Scientist: The target is the damage-inducible protein DinB from Paenibacillus.

Target sequence: MAKMKTITSMIEHQLWANAEIMRKLQLGETNDAAQLRLLRHMAIAEQVWLLRLQGKSTLDLKLWEEGDAGETLELMQANVQGYRAYMEQLTEEELERIVEYTNQQGQPFRTPVRDILLQVALHGQYHRGQFNRRIVELGGEPVVFDYIAYARL

Starting binder: SKYKTVEAQKKLVEDFLEVYRATGNAYHGLDKVMFDYVGFSPKEVYEVLRERLKNDYGLDFDELLAKQDI

Predicted complex (target, then binder):
């Protein structure tokens, strides 16, 4: 119960935080090359972990690649739908399920679902910090991504 | 493409190594240079890292990445 509630809150925070980024993409407010490259990486990483949770291959994905804002927005939208659907079916038993997968070099890993979801949430927040750094470098106002801001809604 | 100077390539590799050595995590080094060196395409960043880490430092970039869980 407490473990489930915590994991759920972390993923819901990610969905909330990414919604602000998706609005910027839709409005054409994110056209800097470094920002676009970073957002695409974040979206692909989310996709990689979702595919692994689903028992699907990730070998065709490149963690860093060129892509325009529209392609990145579509992937982020697909990720929101995929994680929402996955979380709706999440159980305490599923949190402890061991997921087996390989990286791009064919090395095997075994990871509980709970740790995959933690990785997804923490990796996203790490890069949102870099996204904000770039906003400030461009003279803009950083976005509030703080978990505590989400938690007090 | 050969349109990036040798000096720029060496600095990219040095910045990668600085982060890699500080963190022990090759993905952190890669994140740094992918974000900071947008004049290099992602493919060019990979190519520069593979070539220069091997030639100048005796390091296998793909092997460094293979240790990471992503």
């Amino acid at each position: 119960m407490a473990k489930m509630k915590t994991i759920t809150s972390m993923i819901e925070h990610q969905l909330w935080a990414n919604a602000e980024i998706m609005r910027k993409l839709q409005l054409g407010e994110t056209n800097d090359a470094a920002q676009l490259r970073l957002l695409r990486h974040m979206a692909i990483a989310e996709q990689v972990w979702l595919l692994r949770l689903q028992g699907k291959s990730t070998l065709d994905l490149k963690l860093w690649e060129e892509g325009d804002a529209g392609e990145t927005l579509e992937l982020m939208q697909a990720n929101v739908q995929g994680y929402r659907a996955y979380m709706e079916q999440l159980t305490e038993e599923e949190l402890e399920r061991i997921v087996e997968y390989t990286n791009q070099q064919g090395q095997p890993f075994r990871t509980p679902v709970r740790d995959i979801l933690l990785q997804v949430a923490l990796h996203g927040q790490y890069h949102r910090g870099q996204f904000n750094r770039r906003i400030v470098e461009l003279g803009g106002e950083p976005v509030v991504f703080d978990y505590i801001a989400y938690a007090r809604l | 493409s050969k349109y990036k100077t040798v000096e720029a390539q060496k600095k990219l590799v040095e910045d990668f190594l600085e982060v890699y050595r500080a963190t022990g995590n090759a993905y952190h080094g890669l994140d740094k240079v992918m974000f900071d060196y947008v004049g290099f395409s992602p493919k060019e960043v990979y190519e520069v890292l593979r070539e220069r880490l091997k030639n100048d430092y005796g390091l296998d970039f793909d092997e460094l990445l293979a240790k990471q869980d992503i």

Colleague: Every structure and effect on binding here is a computed prediction, not a measurement.

Scientist: Do Ala66 to Arg, Asp69 to Trp and Ile70 to Thr make a weaker binder?

Colleague: Yes, it is predicted to be weaker. In the starting binder's tail, Ala66 hydrogen-bonds through its backbone to target Asn103, and Asp69 lies against target Tyr101 and Phe109. The mutant cannot be placed reliably, so the cause is unclear.

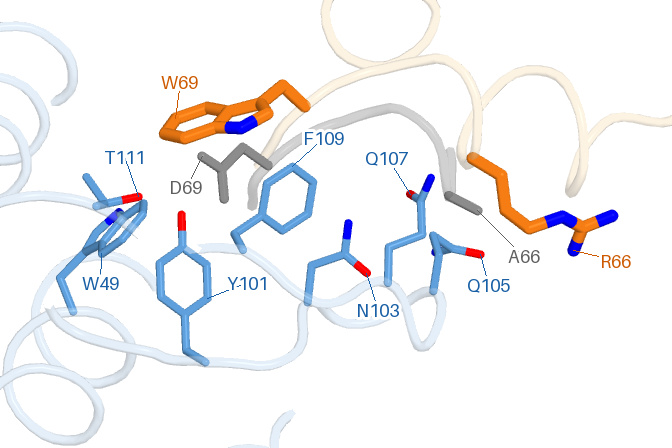
Asp69 to Trp and Ala66 to Arg near target Tyr101, Asn103 and Phe109, with old side chains gray, new ones orange and target residues blue. Only one of the repeated predictions is pictured each time, with dashes for its possible hydrogen bonds; the text follows the consensus of the predictions, so the two can differ.

Scientist: Does Pro42 to Asp render the binder less effective?

Colleague: Yes, far less in the prediction, with no dependable binding position. Pro42, in the binder's third helix, nestles against target Arg37, Trp64, Glu65 and Glu66. Aspartate probably sacrifices that packing while bringing negative charge toward the glutamates.

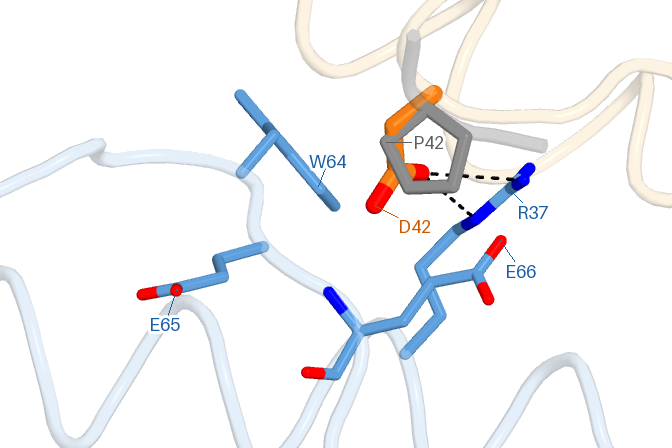
Pro42 to Asp beside target Arg37, Trp64, Glu65 and Glu66.

Scientist: Does a mutant with Leu30 to Met, Phe40 to Ile and Ala66 to Gly retain less affinity?

Colleague: No, its predicted affinity is about the same, so the starting design stays. Met30 only grazes target Trp64, where leucine packs. Binder positions 40 and 66 keep their backbone hydrogen bonds to target Arg37 and Asn103, which may explain their tolerance.

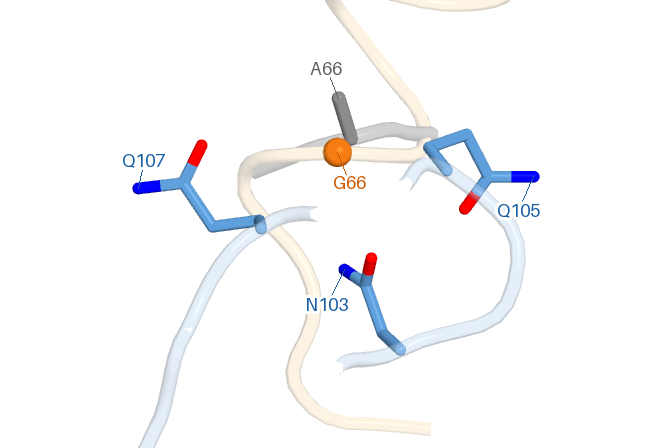
Ala66 to Gly near target Asn103, Gln105 and Gln107.

Scientist: Does Ala66 to Lys alone weaken binding?

Colleague: Not weaker, just about equivalent as modelled, and it is not kept. Lysine still rests on target Gln105 but loses the bond to Asn103, while binder Ile70 gains packing against target Trp49.

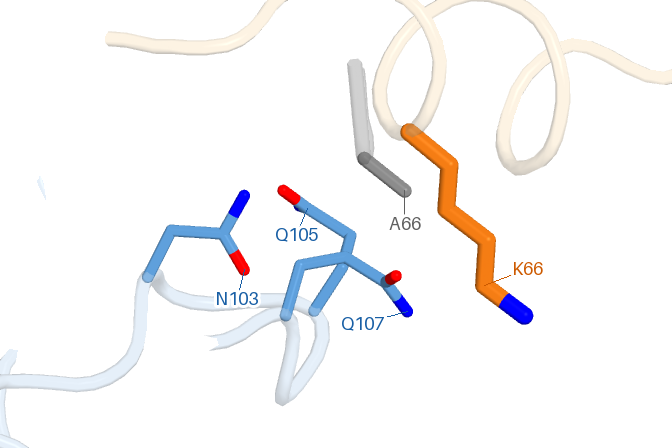
Ala66 to Lys near target Asn103, Gln105 and Gln107.

Scientist: Is the binder less effective with Phe35 to Ile, Pro42 to Leu and Asp62 to Gln?

Colleague: Yes, it is predicted to be far less effective, with no convincing placement. Originally, Phe35 touches target Ala34, Leu38, Gln130, Arg133 and Arg134, while Asp62 skims Gln105. Losing the binder's proline is my suspect, given the aspartate result, but it is not isolated here.

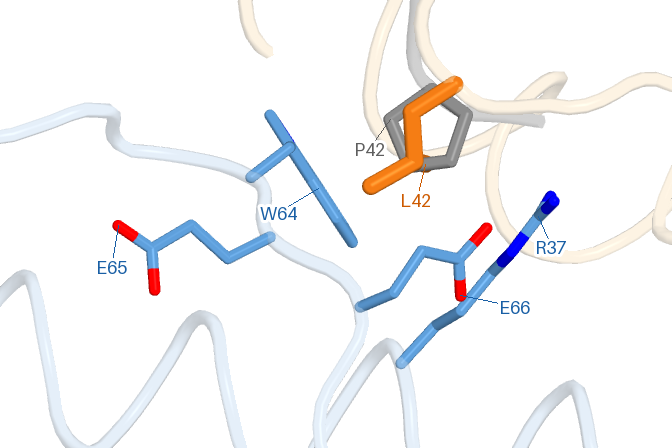
Pro42 to Leu beside target Arg37, Trp64, Glu65 and Glu66.

Scientist: Do Leu30 to Phe, Val38 to Phe and Ile70 to Val leave less affinity?

Colleague: Yes, less is expected. Leu30 sits against target Trp64, and Val38 against target Ala33 and Ala34. Aromatic rings might crowd those spots, but the mutant's position is too uncertain to tell.

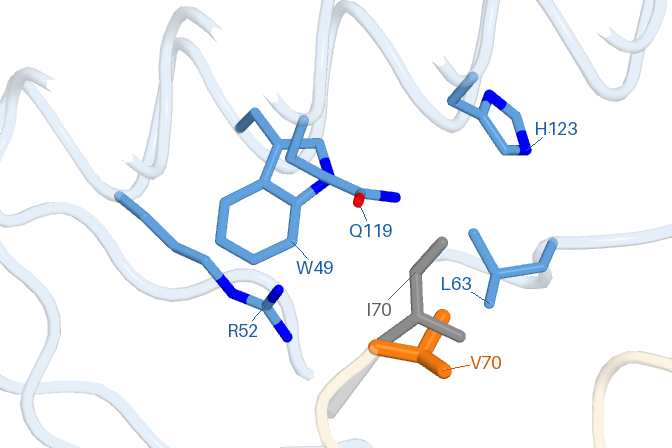
Ile70 to Val near target Trp49, Leu63 and His123.

Scientist: Would Phe35 to Ile, Lys43 to Asp and Ala66 to Lys give a weaker binder?

Colleague: Not weaker; predicted stronger, in fact, and it becomes the current lead. Asp43 forms a salt bridge with target Lys62, where Lys43 has no lasting contact. Ile35 packs less than phenylalanine, and Lys66 reaches target Gln107. The charge pairing is a plausible explanation, though no mutant tests it alone.

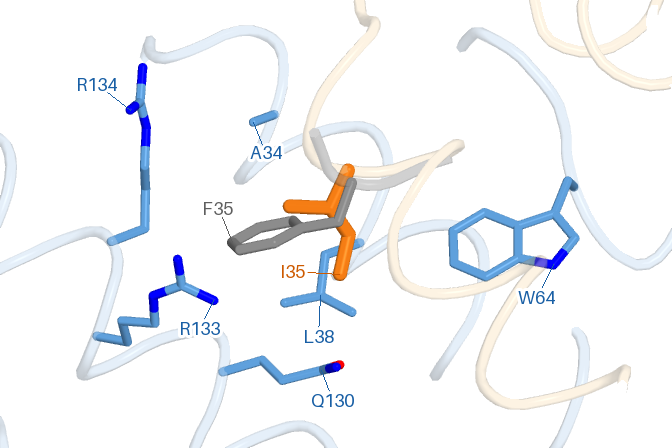
Phe35 to Ile among target Ala34, Leu38 and Gln130.

Scientist: Does Asp69 to Ile make the current lead less effective?

Colleague: No, about equally effective by prediction, so aspartate stays. Either residue leans on target Phe109, suggesting this contact needs no charge.

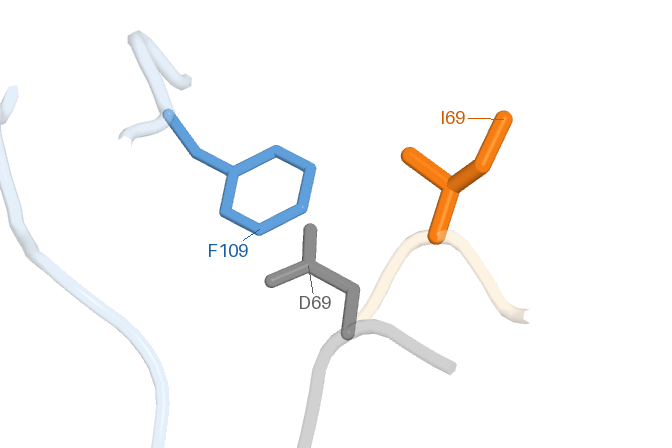
Asp69 to Ile beside target Phe109, with the old binder overlaid on the new pose.

Scientist: Is less affinity retained with His28 to Phe, Tyr46 to Phe and Leu65 to Asn?

Colleague: No, computed affinity is similar, and the current lead stands. Phe46 preserves packing against target Trp64, so the hydroxyl seems dispensable. Binder position 28 still brushes target Tyr126. Asn65 loosens contact with target Gln105, perhaps offset by new hydrogen bonds from binder Asp31 to target Tyr126 and Gln130.

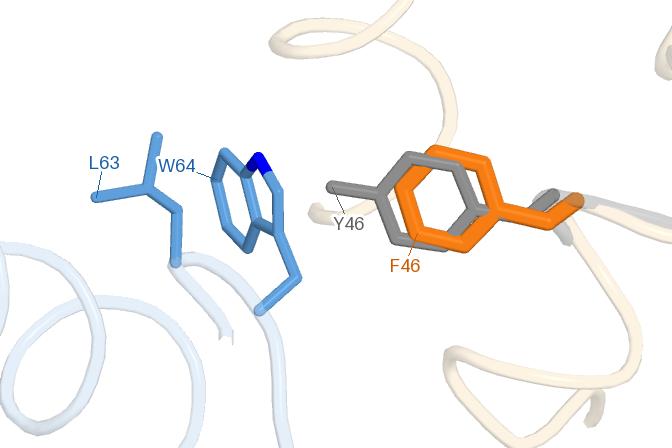
Tyr46 to Phe beside target Leu63 and Trp64.

Scientist: Can you tell me whether Tyr27 to Ser weakens the binder?

Colleague: It strengthens predicted binding and is carried forward. Neither residue, in the second helix, steadily touches the target. Elsewhere, binder Lys66 and Gln68 gain backbone hydrogen bonds to target Asn103, and Asp69 meets target Trp49. The effect looks indirect; local contacts don't explain it.

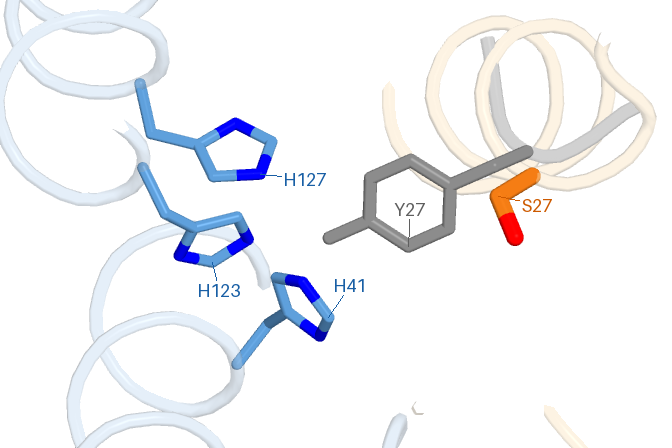
Tyr27 to Ser with target His41, His123 and His127.

Scientist: Do Phe40 to Asn, Asp43 to Pro and Asp69 to Gln render it less effective?

Colleague: Yes, far less as modelled, without a trustworthy bound arrangement. Proline cannot keep the salt bridge to target Lys62 and may distort the binder's helix. Phe40's bond to target Arg37 and Asp69's to target Tyr101 could also be at stake.

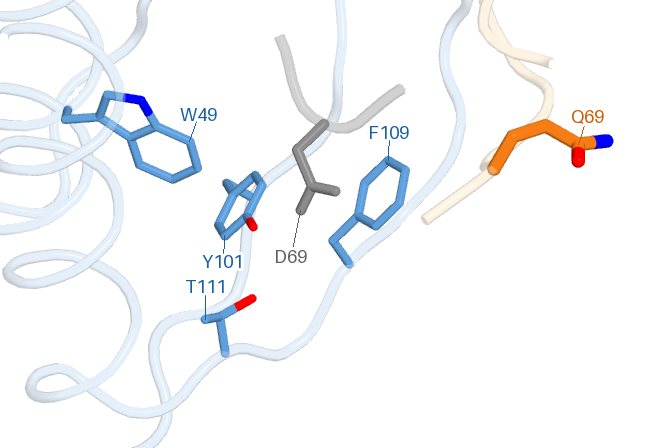
Asp69 to Gln near target Trp49, Tyr101 and Phe109, with the mutant overlaid on the earlier pose.

Scientist: Does the mutant with Leu30 to Val, Asp31 to Gln and Asp69 to Phe hold less affinity?

Colleague: Yes, it is predicted to hold less. Gln31 adds a hydrogen bond to target Tyr126, but the shorter Val30 scarcely reaches target Trp64. Phe69 gives up aspartate's contacts with target Trp49, Arg52, Tyr101 and Phe109. Either loss could contribute.

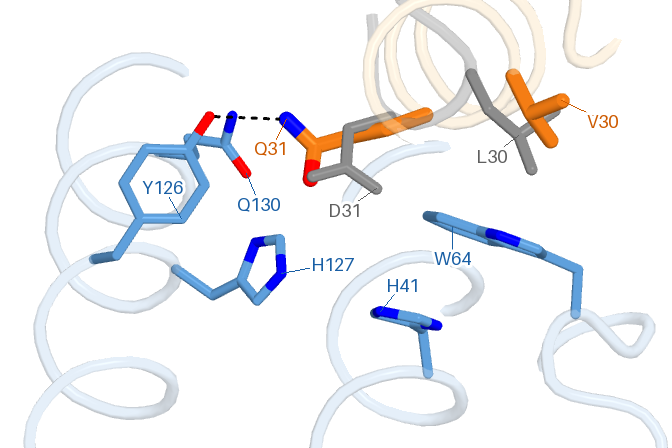
Asp31 to Gln and Leu30 to Val near target Trp64, Tyr126 and His127.

Scientist: Is binding weaker with Met34 to Phe, Asp43 to Ala and Lys66 to Leu?

Colleague: Yes, much weaker in the prediction. Phe34 and Leu66 keep their backbone bonds, but alanine cannot pair with target Lys62. Binder Leu30, Asp31 and Tyr46 also lose their packing against target Trp64, possibly displaced by the new ring.

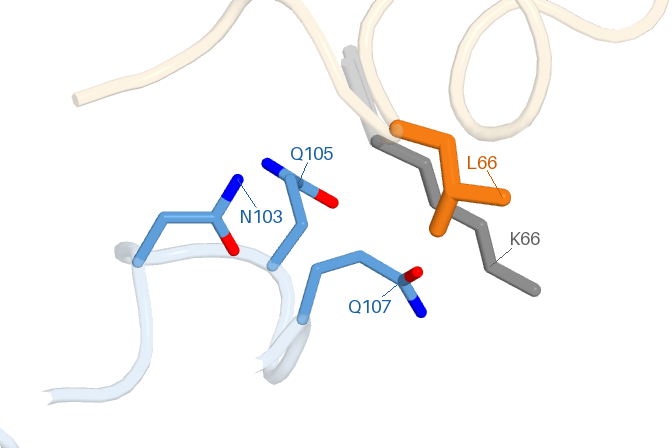
Lys66 to Leu near target Asn103, Gln105 and Gln107.

Scientist: Do Glu14 to Asp, Phe61 to Leu and Gln68 to Ser make it less effective?

Colleague: No, more effective by prediction, making this the current lead. Binder positions 14 and 61 have no stable target contact, and Ser68 keeps the backbone bond to target Asn103. Asp69 trades packing on target Tyr101 and Phe109 for a salt bridge with Arg52, while binder Ile70 gains a backbone bond to target Gln119. A better seated tail may be responsible, but no single mutation can take credit.

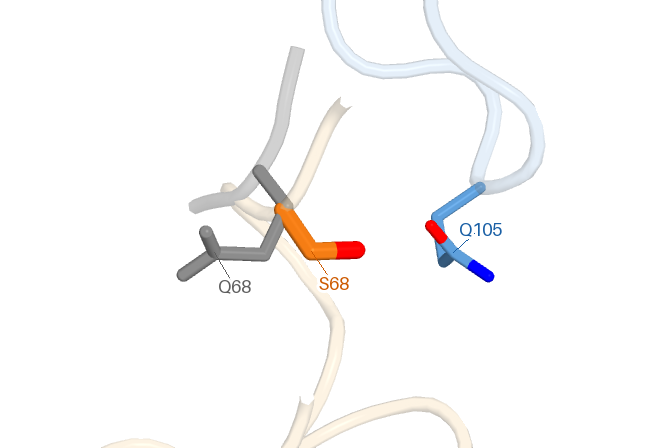
Gln68 to Ser near target Gln105.

Scientist: Does less affinity remain after Met34 to Asn, Asp62 to Asn and Ile70 to Asn?

Colleague: Yes, far less is predicted. Contacts at binder positions 34 and 62 hardly change. Ile70, however, packs against target Ala45, Val48, Leu63 and His123, and Asn70 loses this along with the backbone bonds to target Gln119 and His123. A polar amide probably suits that largely hydrophobic patch poorly.

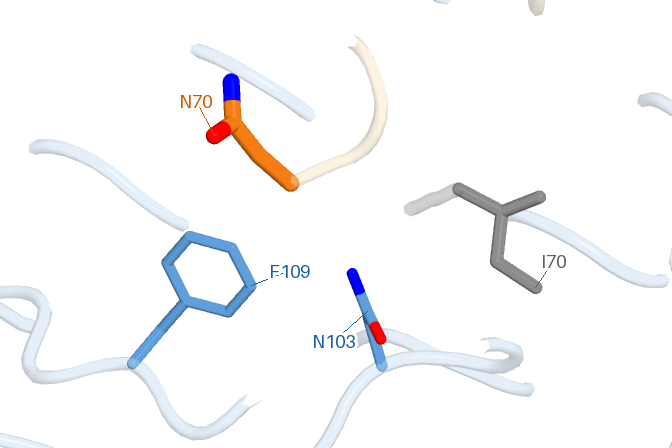
Ile70 to Asn near target Asn103 and Phe109, with the old binder overlaid on the new pose.

Scientist: Do Tyr37 to Glu, Val38 to Arg and Leu65 to Gly make a weaker binder?

Colleague: Yes, far weaker as computed. Arg38 replaces valine's packing against target Ala33, Ala34 and Arg37 with a positive charge near target Arg134, which likely repels it. Binder positions 37 and 65 remain peripheral, although glycine could loosen the fourth helix.

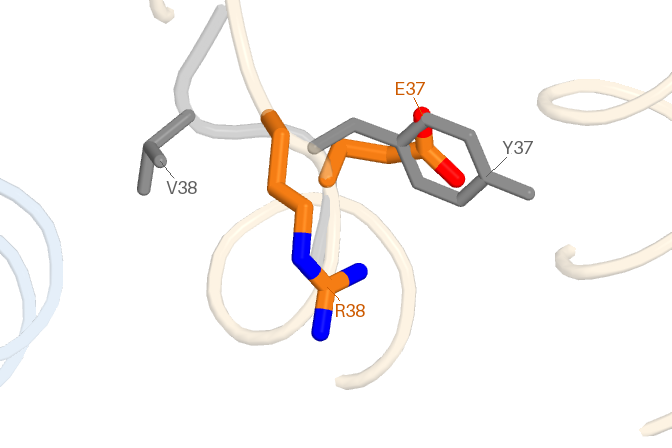
Val38 to Arg and Tyr37 to Glu, with the old binder overlaid on the new pose and no target residue close enough to draw.

Scientist: Which design comes out best overall?

Colleague: The one carrying Glu14 to Asp, Tyr27 to Ser, Phe35 to Ile, Lys43 to Asp, Phe61 to Leu, Ala66 to Lys and Gln68 to Ser. It is predicted to bind far better than the start, with a confidently modelled interface.

Its sequence: SKYKTVEAQKKLVDDFLEVYRATGNASHGLDKVMIDYVGFSPDEVYEVLRERLKNDYGLDLDELLKKSDI

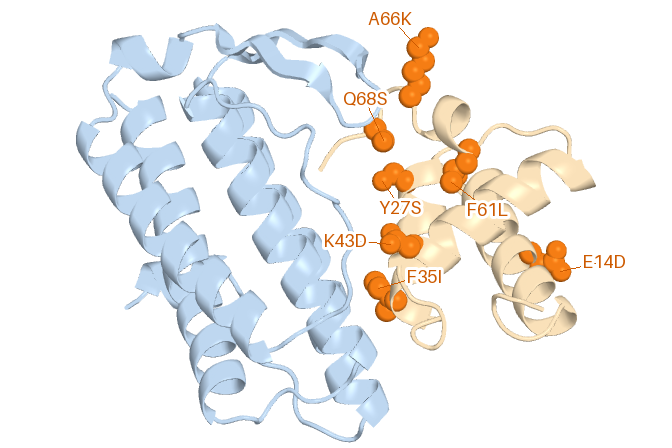
The final complex, with the target pale blue, the binder pale orange and side chains that differ from the start as orange spheres.

Scientist: What does this target want from a binder?

Colleague: The predictions favor packing around target Trp64 from binder Asp31, Met34 and Pro42, with backbone bonds from positions 34 and 40 to target Arg37. Nearby, they favor a compact hydrophobic residue at binder position 38 and an acid at 43 facing target Lys62. Serine is preferred over tyrosine at 27, apparently indirectly.

In the binder's tail, they favor backbone bonds from 66 and 68 to target Asn103, an aspartate at 69 near target Arg52, though isoleucine is tolerated in an earlier lead, and a hydrophobic Ile70.

The clearest thing to avoid is replacing Pro42 with an acid. Positive charge at 38, a polar residue at 70 and losing the acid at 43 also look unfavorable, although those inferences rest on combined mutations.